Researcher: The target is an ester cyclase from Bacteroidota, possibly a single domain of it.

Target sequence: MKRSIFAISMACYLIFTGCNSETNKTANSQENSQAQKNIAAFKTVSDAFQSGDVSKVDSVVADDFVDHTDHGDVKGKDSLKAGITMMHDNFKDMKNELVHIVADNDYVFAWMKMSGTSDGAMGMPPGPFNMSAVDVVKFNNEAKATEHWSFIDPNDMMKMMNQPMPKDSTKK

Starting binder: MRRRDDDDDRREFRRLMMMKMRLTQELFEELEELIREADDDDGDDEERRRKRLLALRKLLRDYQRIEKEIQKMMRR

This is the structural model for those sequences.
């Protein structure tokens, strides 16, 4: 029953260990700073993107959550859950690397590298991809995410703009 | 008036998009510096981290201002 949850969670943490220690129970139990709670909440959502399991999203994302996309603001936890499911369903062999993460009481800034194979959905060319982004998340005092921005590496963005998109949605 | 407004809007949109790209590049540069500083076990790591967080937050505020300008131009 719980074997899939365990394997998925451990895979995410084993890929990158800025916190180090596979026995992190002792290291994390002493620190209750807001920044550390924000980092843990960020990693919980990152795990959901990797696994497709949205069951923990409600515990770390606020009801008034807003995703600030290049196409406008997307409101609500249900939209985030749908996005997580869609990414997991349309990208094969996804590997997420957390290159670096820093936080204060209000924000997490995380440099992520993502690779995988696109099936051509969501406006991405089909085939293998490799991109870097900085994900920024704002948190409230309960360490629940309230806002998100993603900043794709401009070089990766330029490569995508120079290719004809297989499902072009530029409707004018 | 309508043609002139369209050309000005396109030029301003491109200018704002270029500013967003530069801010994004600066975000990556700030995080690269944090990595480099963590590898050098110097004193005052906490002070350097605080300075970098202040810089990152400023970059985010500048980005938010630019996004508001873009959204105002797009009219929805």
């Amino acid at each position: 029953m719980k074997r899939s949850i365990f394997a998925i969670s451990m895979a995410c943490y084993l890929i990158f260990t800025g916190c180090n220690s596979e026995t992190n129970k002792t290291a994390n139990s002493q620190e209750n700073s807001q920044a550390q709670k924000n980092i843990a909440a960020f990693k919980t959502v990152s795990d959901a993107f990797q696994s497709g399991d949205v069951s923990k999203v409600d515990s770390v994302v606020a009801d008034d959550f807003v995703d600030h996309t290049d196409h406008g603001d997307v409101k609500g936890k249900d939209s985030l859950k749908a996005g997580i499911t869609m990414m997991h369903d349309n990208f094969k062999d996804m590997k997420n690397e957390l290159v670096h993460i820093v936080a204060d009481n209000d924000y997490v800034f995380a440099w992520m590298k993502m690779s995988g194979t696109s099936d051509g959905a969501m406006g991405m060319p089909p085939g293998p991809f490799n991109m870097s982004a900085v994900d920024v998340v704002k948190f409230n005092n309960e360490a629940k995410a309230t806002e998100h921005w993603s900043f794709i590496d401009p070089n990766d963005m330029m490569k995508m703009m120079n290719q004809p998109m297989p499902k072009d949605s530029t409707k004018k | 008036m309508r043609r002139r407004d369209d050309d000005d809007d396109r030029r301003e949109f491109r200018r704002l998009m270029m500013m967003k790209m530069r801010l994004t590049q600066e975000l990556f540069e700030e995080l690269e510096e944090l990595i480099r500083e963590a590898d050098d076990d110097d004193g005052d790591d906490e002070e350097r981290r605080r300075k970098r967080l202040l810089a990152l937050r400023k970059l985010l505020r500048d980005y938010q201002r630019i996004e508001k300008e873009i959204q105002k131009m797009m009219r929805r």

Modeller: All the structures and shifts in binding discussed here are computed, and no measurement has confirmed them.

Researcher: What does L56F, in the binder's second helix, do?

Modeller: The design is predicted to bind much more weakly. Leu56 rests against the target's Phe109, and the larger phenylalanine also reaches Val136. In the binder's first helix, Met21 and Thr24 lose the target's Pro154 while Phe28 picks it up. The ring may be too bulky to fit without disturbing the helices.

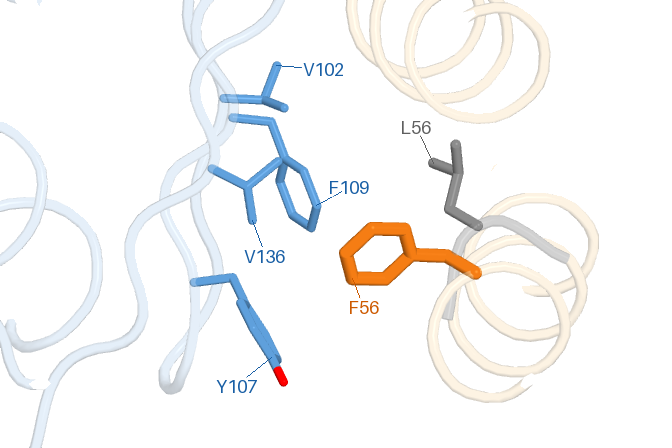
L56F beside target Val102, Tyr107, Phe109 and Val136, with the old side chain gray, the new one orange and target residues blue. Throughout, dashed lines are the polar contacts of just the one model drawn; the description keeps to bonds found in a majority of the models.

Researcher: And L60A, one turn along?

Modeller: Predicted binding is far weaker. Leu60 sits among the target's Tyr107, Val136, Trp149 and Phe151. With alanine there is no reliable model of the complex, but a methyl group presumably leaves this hydrophobic patch unfilled.

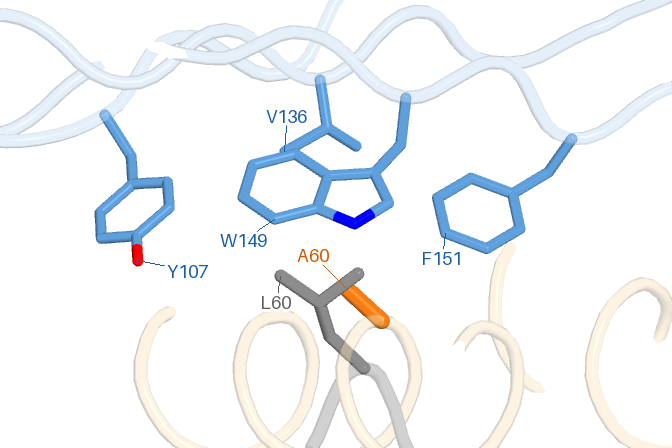
L60A with target Tyr107, Val136, Trp149 and Phe151.

Researcher: What about L60S?

Modeller: It too is predicted to bind far more weakly, again with an uncertain pose. Serine is polar and alanine is not, so the likely common cause is losing leucine's nonpolar bulk.

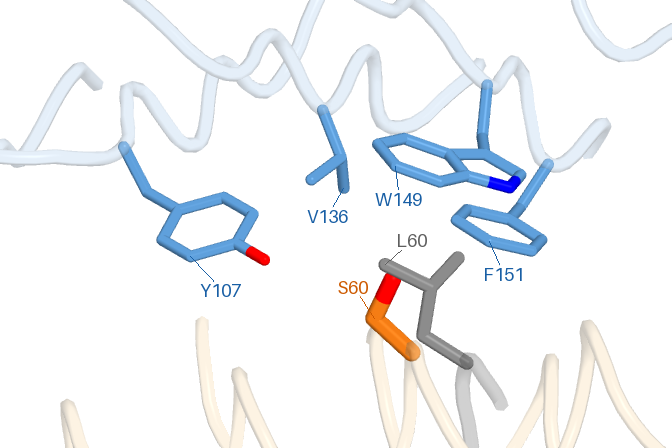
L60S with target Tyr107, Val136, Trp149 and Phe151.

Researcher: How does R57K, on the same helix, fare?

Modeller: This design is predicted to bind more tightly and becomes the parent. Arg57 forms salt bridges with the target's Asp104 and Asp106 and lies against Tyr107 and Phe109. Lysine keeps all but the Asp106 bridge. Its charged tip suits the aspartate and its hydrocarbon stem suits the rings, but arginine offers both too, so the contacts don't explain the gain.

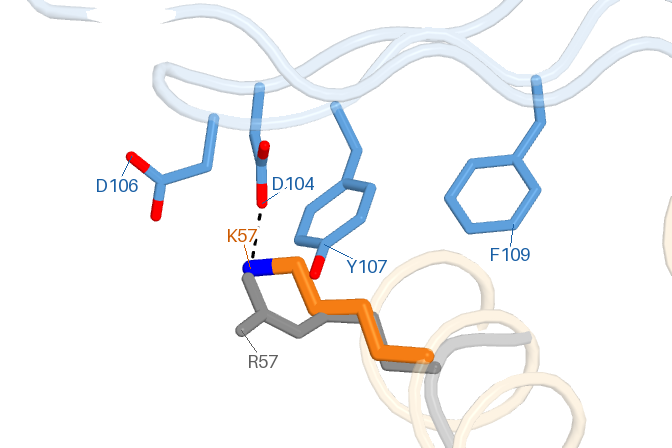
R57K, with the old binder laid onto the new pose, near target Asp104, Asp106, Tyr107 and Phe109.

Researcher: What happens with T24N in the first helix?

Modeller: The prediction is that it binds more weakly. Thr24 touches the target's Phe151 and Pro154. Asparagine keeps Phe151 and hydrogen-bonds to the backbone of Ile152, but gives up the proline. The binder's Met21, Arg49 and Leu53 also lose contact with Pro154, Val102 and Ala103, respectively. The new bond apparently cannot make up for the lost packing.

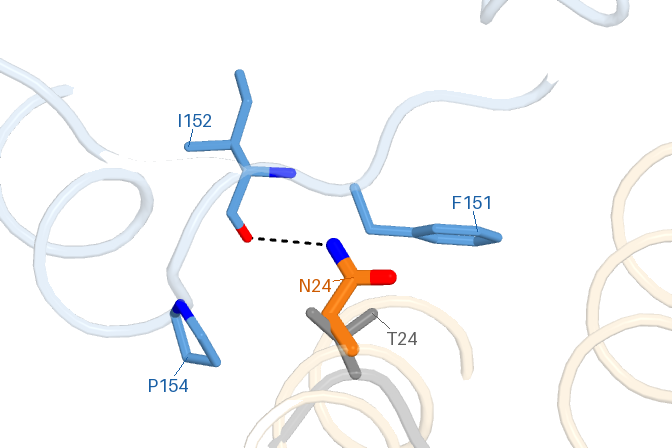
T24N with target Phe151, Ile152 and Pro154.

Researcher: Does reversing a charge with R49E change anything?

Modeller: Predicted binding stays about the same, and the parent stands. Arg49, in the second helix, leans on the target's Val102 and hydrogen-bonds to the backbone of Ala103. Glutamate retains only the valine contact, suggesting that neither the bond nor the positive charge matters much.

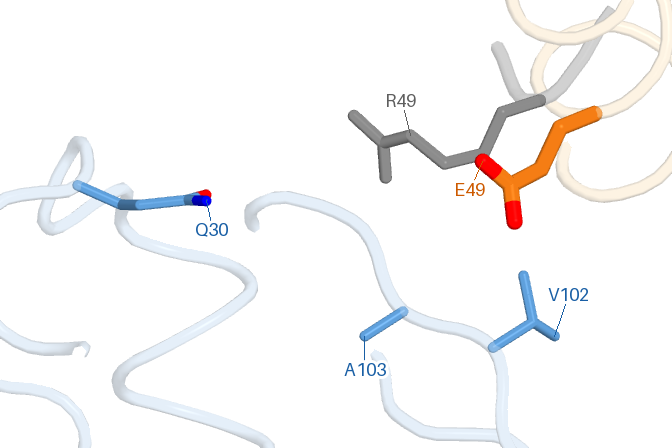
R49E with target Gln30, Val102 and Ala103.

Researcher: What about L31M in the first helix?

Modeller: It is predicted to bind more tightly, so the parent now carries both R57K and L31M. Leu31 contacts the target's Trp111 and Val134. Methionine trades Val134 for Phe109, while the binder's Leu27 takes up Val134. A flexible, unbranched, nonpolar chain probably settles more easily against these aromatic rings.

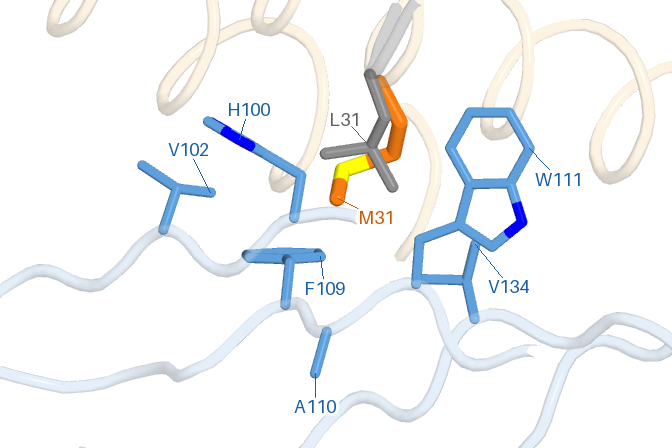
L31M with target His100, Val102, Phe109, Ala110, Trp111 and Val134.

Researcher: And E67Q, late in the second helix?

Modeller: No clear change in binding is predicted, so it is not kept. Glu67 lies near the target's Asp70, which shares its negative charge. Neutral glutamine hydrogen-bonds to that residue's backbone, and the binder's Tyr63 also bonds to Asp70, while Leu53 loses Ala103. Either the repulsion is mild or these changes offset each other.

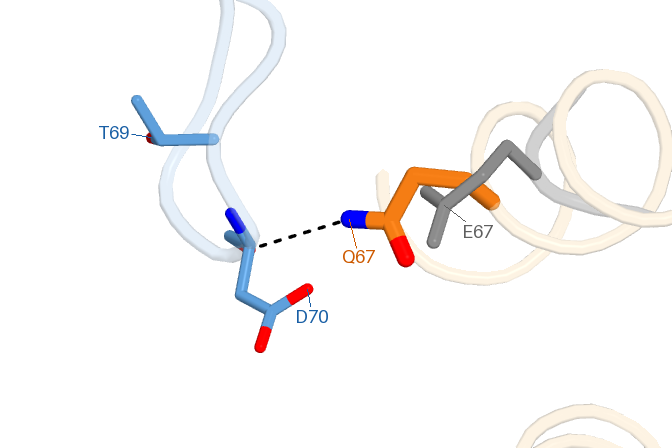
E67Q with target Thr69 and Asp70.

Researcher: What does M21Q do in the first helix?

Modeller: It is predicted to bind about as tightly as the parent, which stays. Methionine and glutamine both lie against the target's Pro154, so this contact seems to tolerate a polar tip.

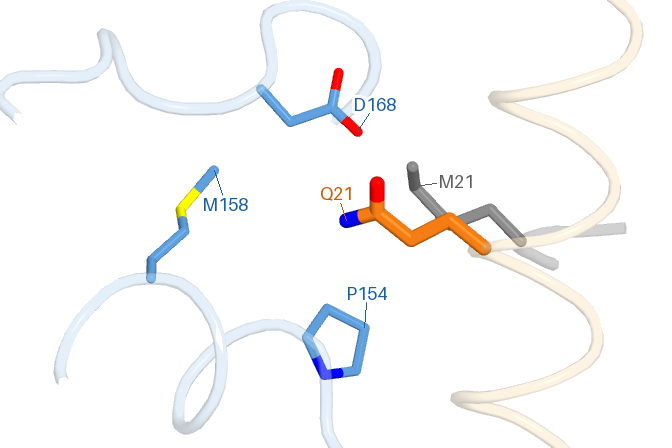
M21Q with target Pro154, Met158 and Asp168.

Researcher: Back at binder position 49, how about R49L?

Modeller: Predicted binding is essentially level, and the parent keeps arginine. Leucine touches the target's Val102, as arginine and glutamate do. Positive, negative and nonpolar side chains all seem able to supply that contact.

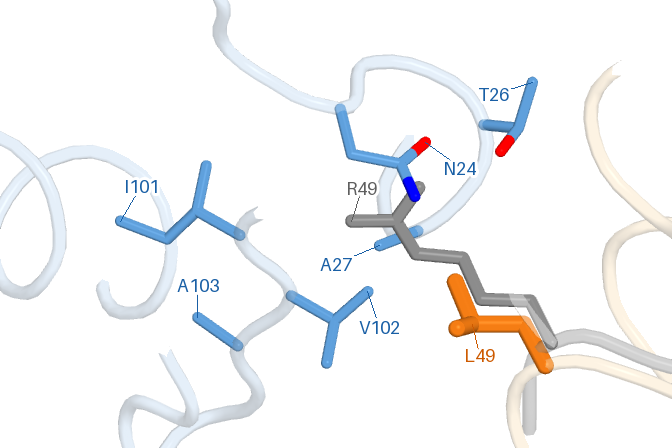
R49L with target Asn24, Thr26, Ala27, Ile101, Val102 and Ala103.

Researcher: What does L56F do in the current parent?

Modeller: The design is predicted to bind more weakly, though the drop is smaller than before. Phenylalanine keeps leucine's contact with the target's Phe109 and adds Val102, while the binder's Leu34 gains His100. These additions don't explain the decline. In both backgrounds the ring reaches further without helping, which may mean leucine already fills the space.

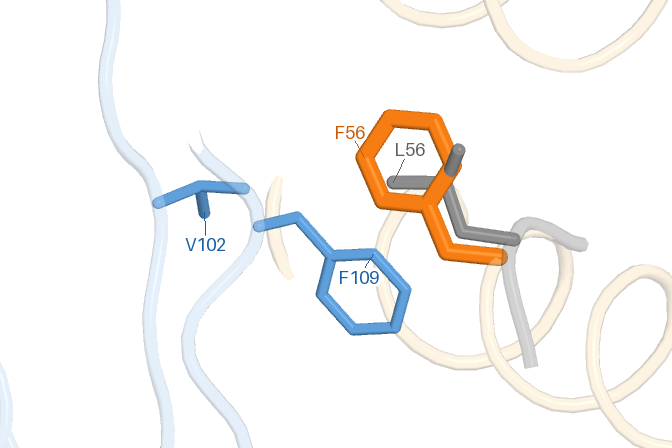
L56F with target Val102 and Phe109.

Researcher: And E32Q in the first helix?

Modeller: Binding is predicted to hold steady, and the parent is unchanged. Glutamate and glutamine both lie against the target's Trp111, so their shared shape probably counts for more than charge.

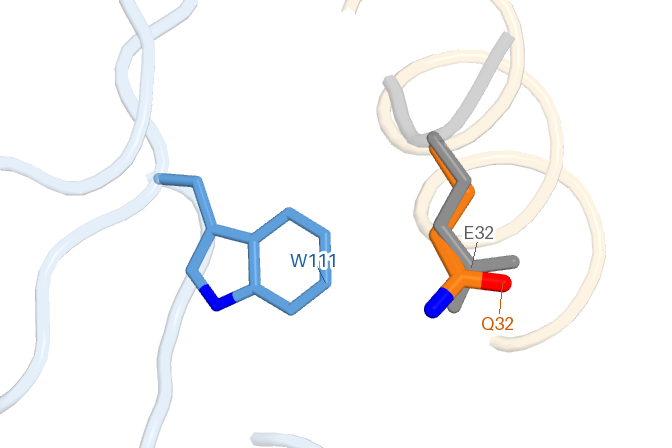
E32Q with target Trp111.

Researcher: What comes of shortening a nearby side chain with L34A?

Modeller: Little difference in binding is predicted, and it is not carried forward. Leu34 rests on the target's Val102, whereas alanine only grazes Val102 and His100. Elsewhere in the binder, Leu27 gains Phe109, Met31 gains His100 and Arg49 loses Val102. The neighbours may be compensating.

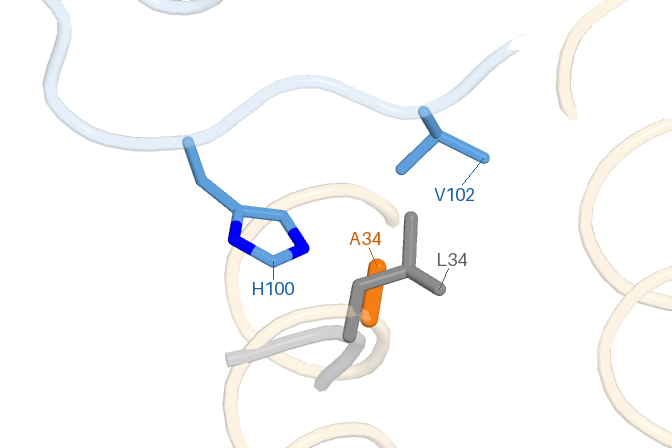
L34A with target His100 and Val102.

Researcher: And the same swap earlier in that helix, L27A?

Modeller: This design is also predicted to match the parent, which remains in place. Leu27 touches the target's Val134 and Phe151, and alanine keeps only Phe151. The binder's Met31 gains His100, Leu60 reaches Val136 and Tyr63 hydrogen-bonds to the backbone of Ser150, while Phe28 loses Ile152. The interface seems able to adjust around the gap.

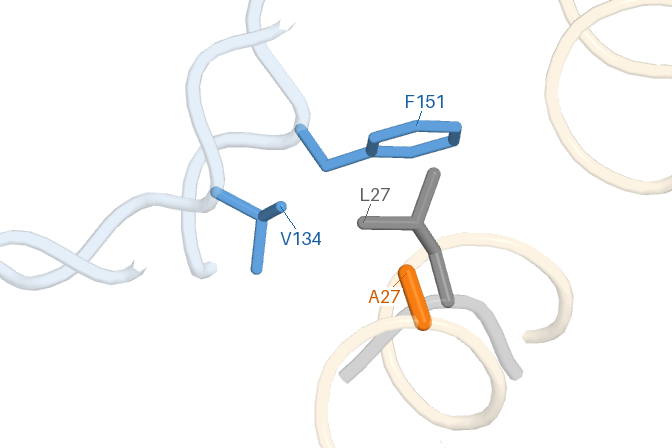
L27A with target Val134 and Phe151.

Researcher: How does R50L in the second helix turn out?

Modeller: Predicted binding hardly moves, so arginine stays. Arg50 forms a salt bridge with Glu31 in a target loop, while leucine makes no lasting contact. The bridge appears to add little, as is common when water competes for the charges.

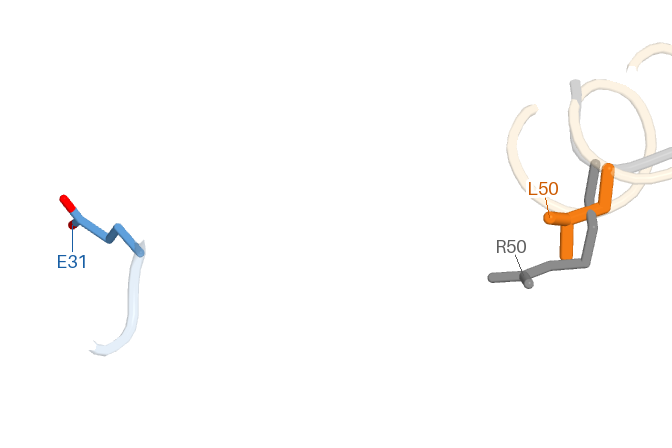
R50L with target Glu31.

Researcher: What about M21I?

Modeller: It is predicted to bind neither more tightly nor more weakly, leaving the parent as it is. Branched isoleucine meets the target's Pro154 just as methionine and glutamine do, so this position seems undemanding about shape too.

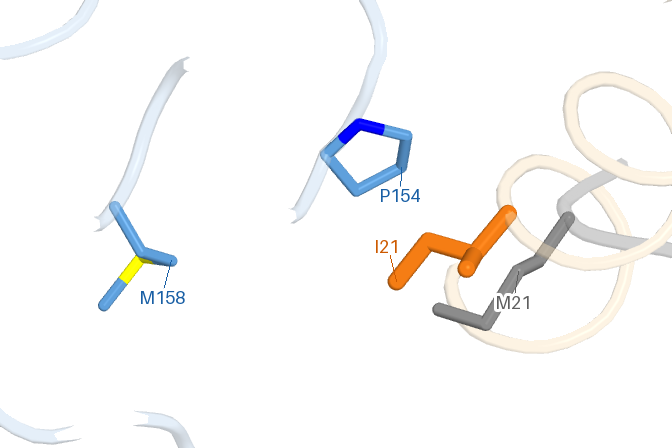
M21I with target Pro154 and Met158.

Researcher: And F28I, in the same helix?

Modeller: The design is predicted to bind more weakly. Phe28 spans the target's Trp111, Ala133, Val134, Ile152 and Asp153, but isoleucine holds only Trp111 and Asp153. Being hydrophobic is apparently not enough here, and the broad ring probably provides the reach.

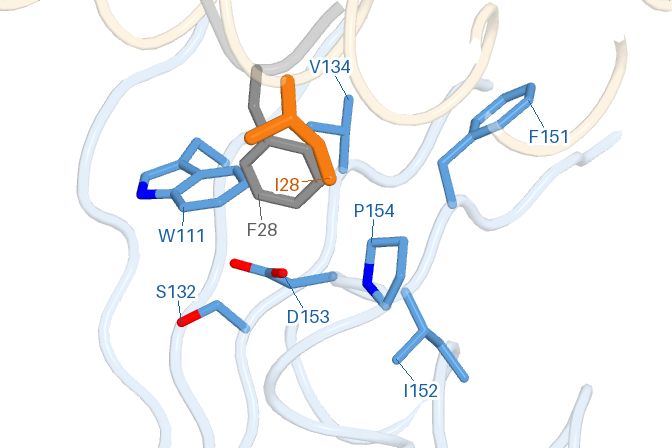
F28I with target Trp111, Ser132, Val134, Phe151, Ile152, Asp153 and Pro154.

Researcher: What does M31H do?

Modeller: It is predicted to bind much more weakly. Histidine keeps methionine's contacts with the target's Phe109 and Trp111 and adds His100, so lost contacts are not the explanation. Unlike leucine or methionine, it brings a rigid, polar ring, which is probably costly to bury against this largely nonpolar surface.

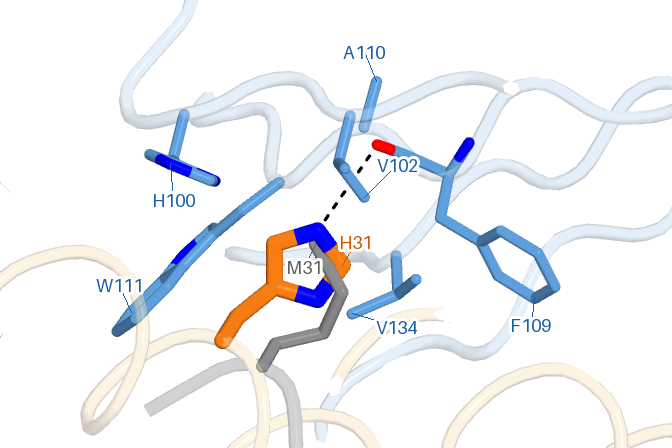
M31H with target His100, Val102, Phe109, Ala110, Trp111 and Val134.

Researcher: Which design is best overall?

Modeller: The one carrying R57K and L31M. It is predicted to bind much more tightly than the starting binder, and its interface is modelled with confidence.

Final binder: MRRRDDDDDRREFRRLMMMKMRLTQELFEEMEELIREADDDDGDDEERRRKRLLALKKLLRDYQRIEKEIQKMMRR

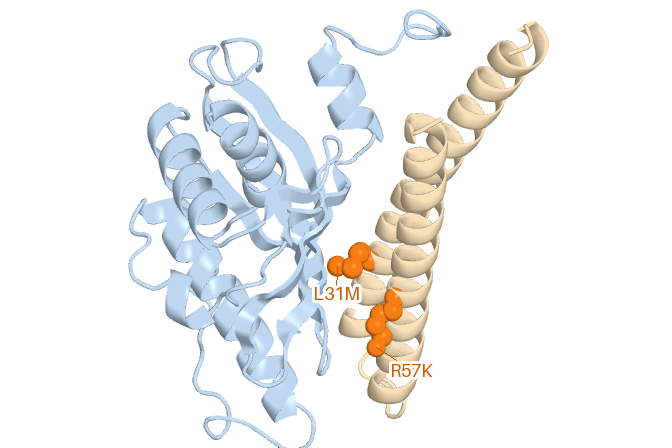
The final complex, with the target pale blue, the binder pale orange and the side chains that differ from the start as orange spheres.

Researcher: So what does this target want from a binder?

Modeller: The predictions favor well-fitted nonpolar side chains across the target's strands, especially around Tyr107, Phe109, Trp111, Val134, Trp149 and Phe151. On the binder's first helix, that means phenylalanine's broad ring at 28 and flexible methionine at 31, with threonine at 24 against the target's Phe151 and Pro154. On the second, they favor leucine at 56 and 60, and lysine at 57, where it lies along the target's aromatic rings and pairs with Asp104.

Binder positions 21, 27, 32, 34, 49, 50 and 67 tolerate the single mutations tried, with no clear predicted gain. The predictions argue against small residues at 60, histidine at 31, phenylalanine at 56, isoleucine at 28 and asparagine at 24. They favor a side chain whose size and polarity suit its patch over one that merely adds a contact or a hydrogen bond.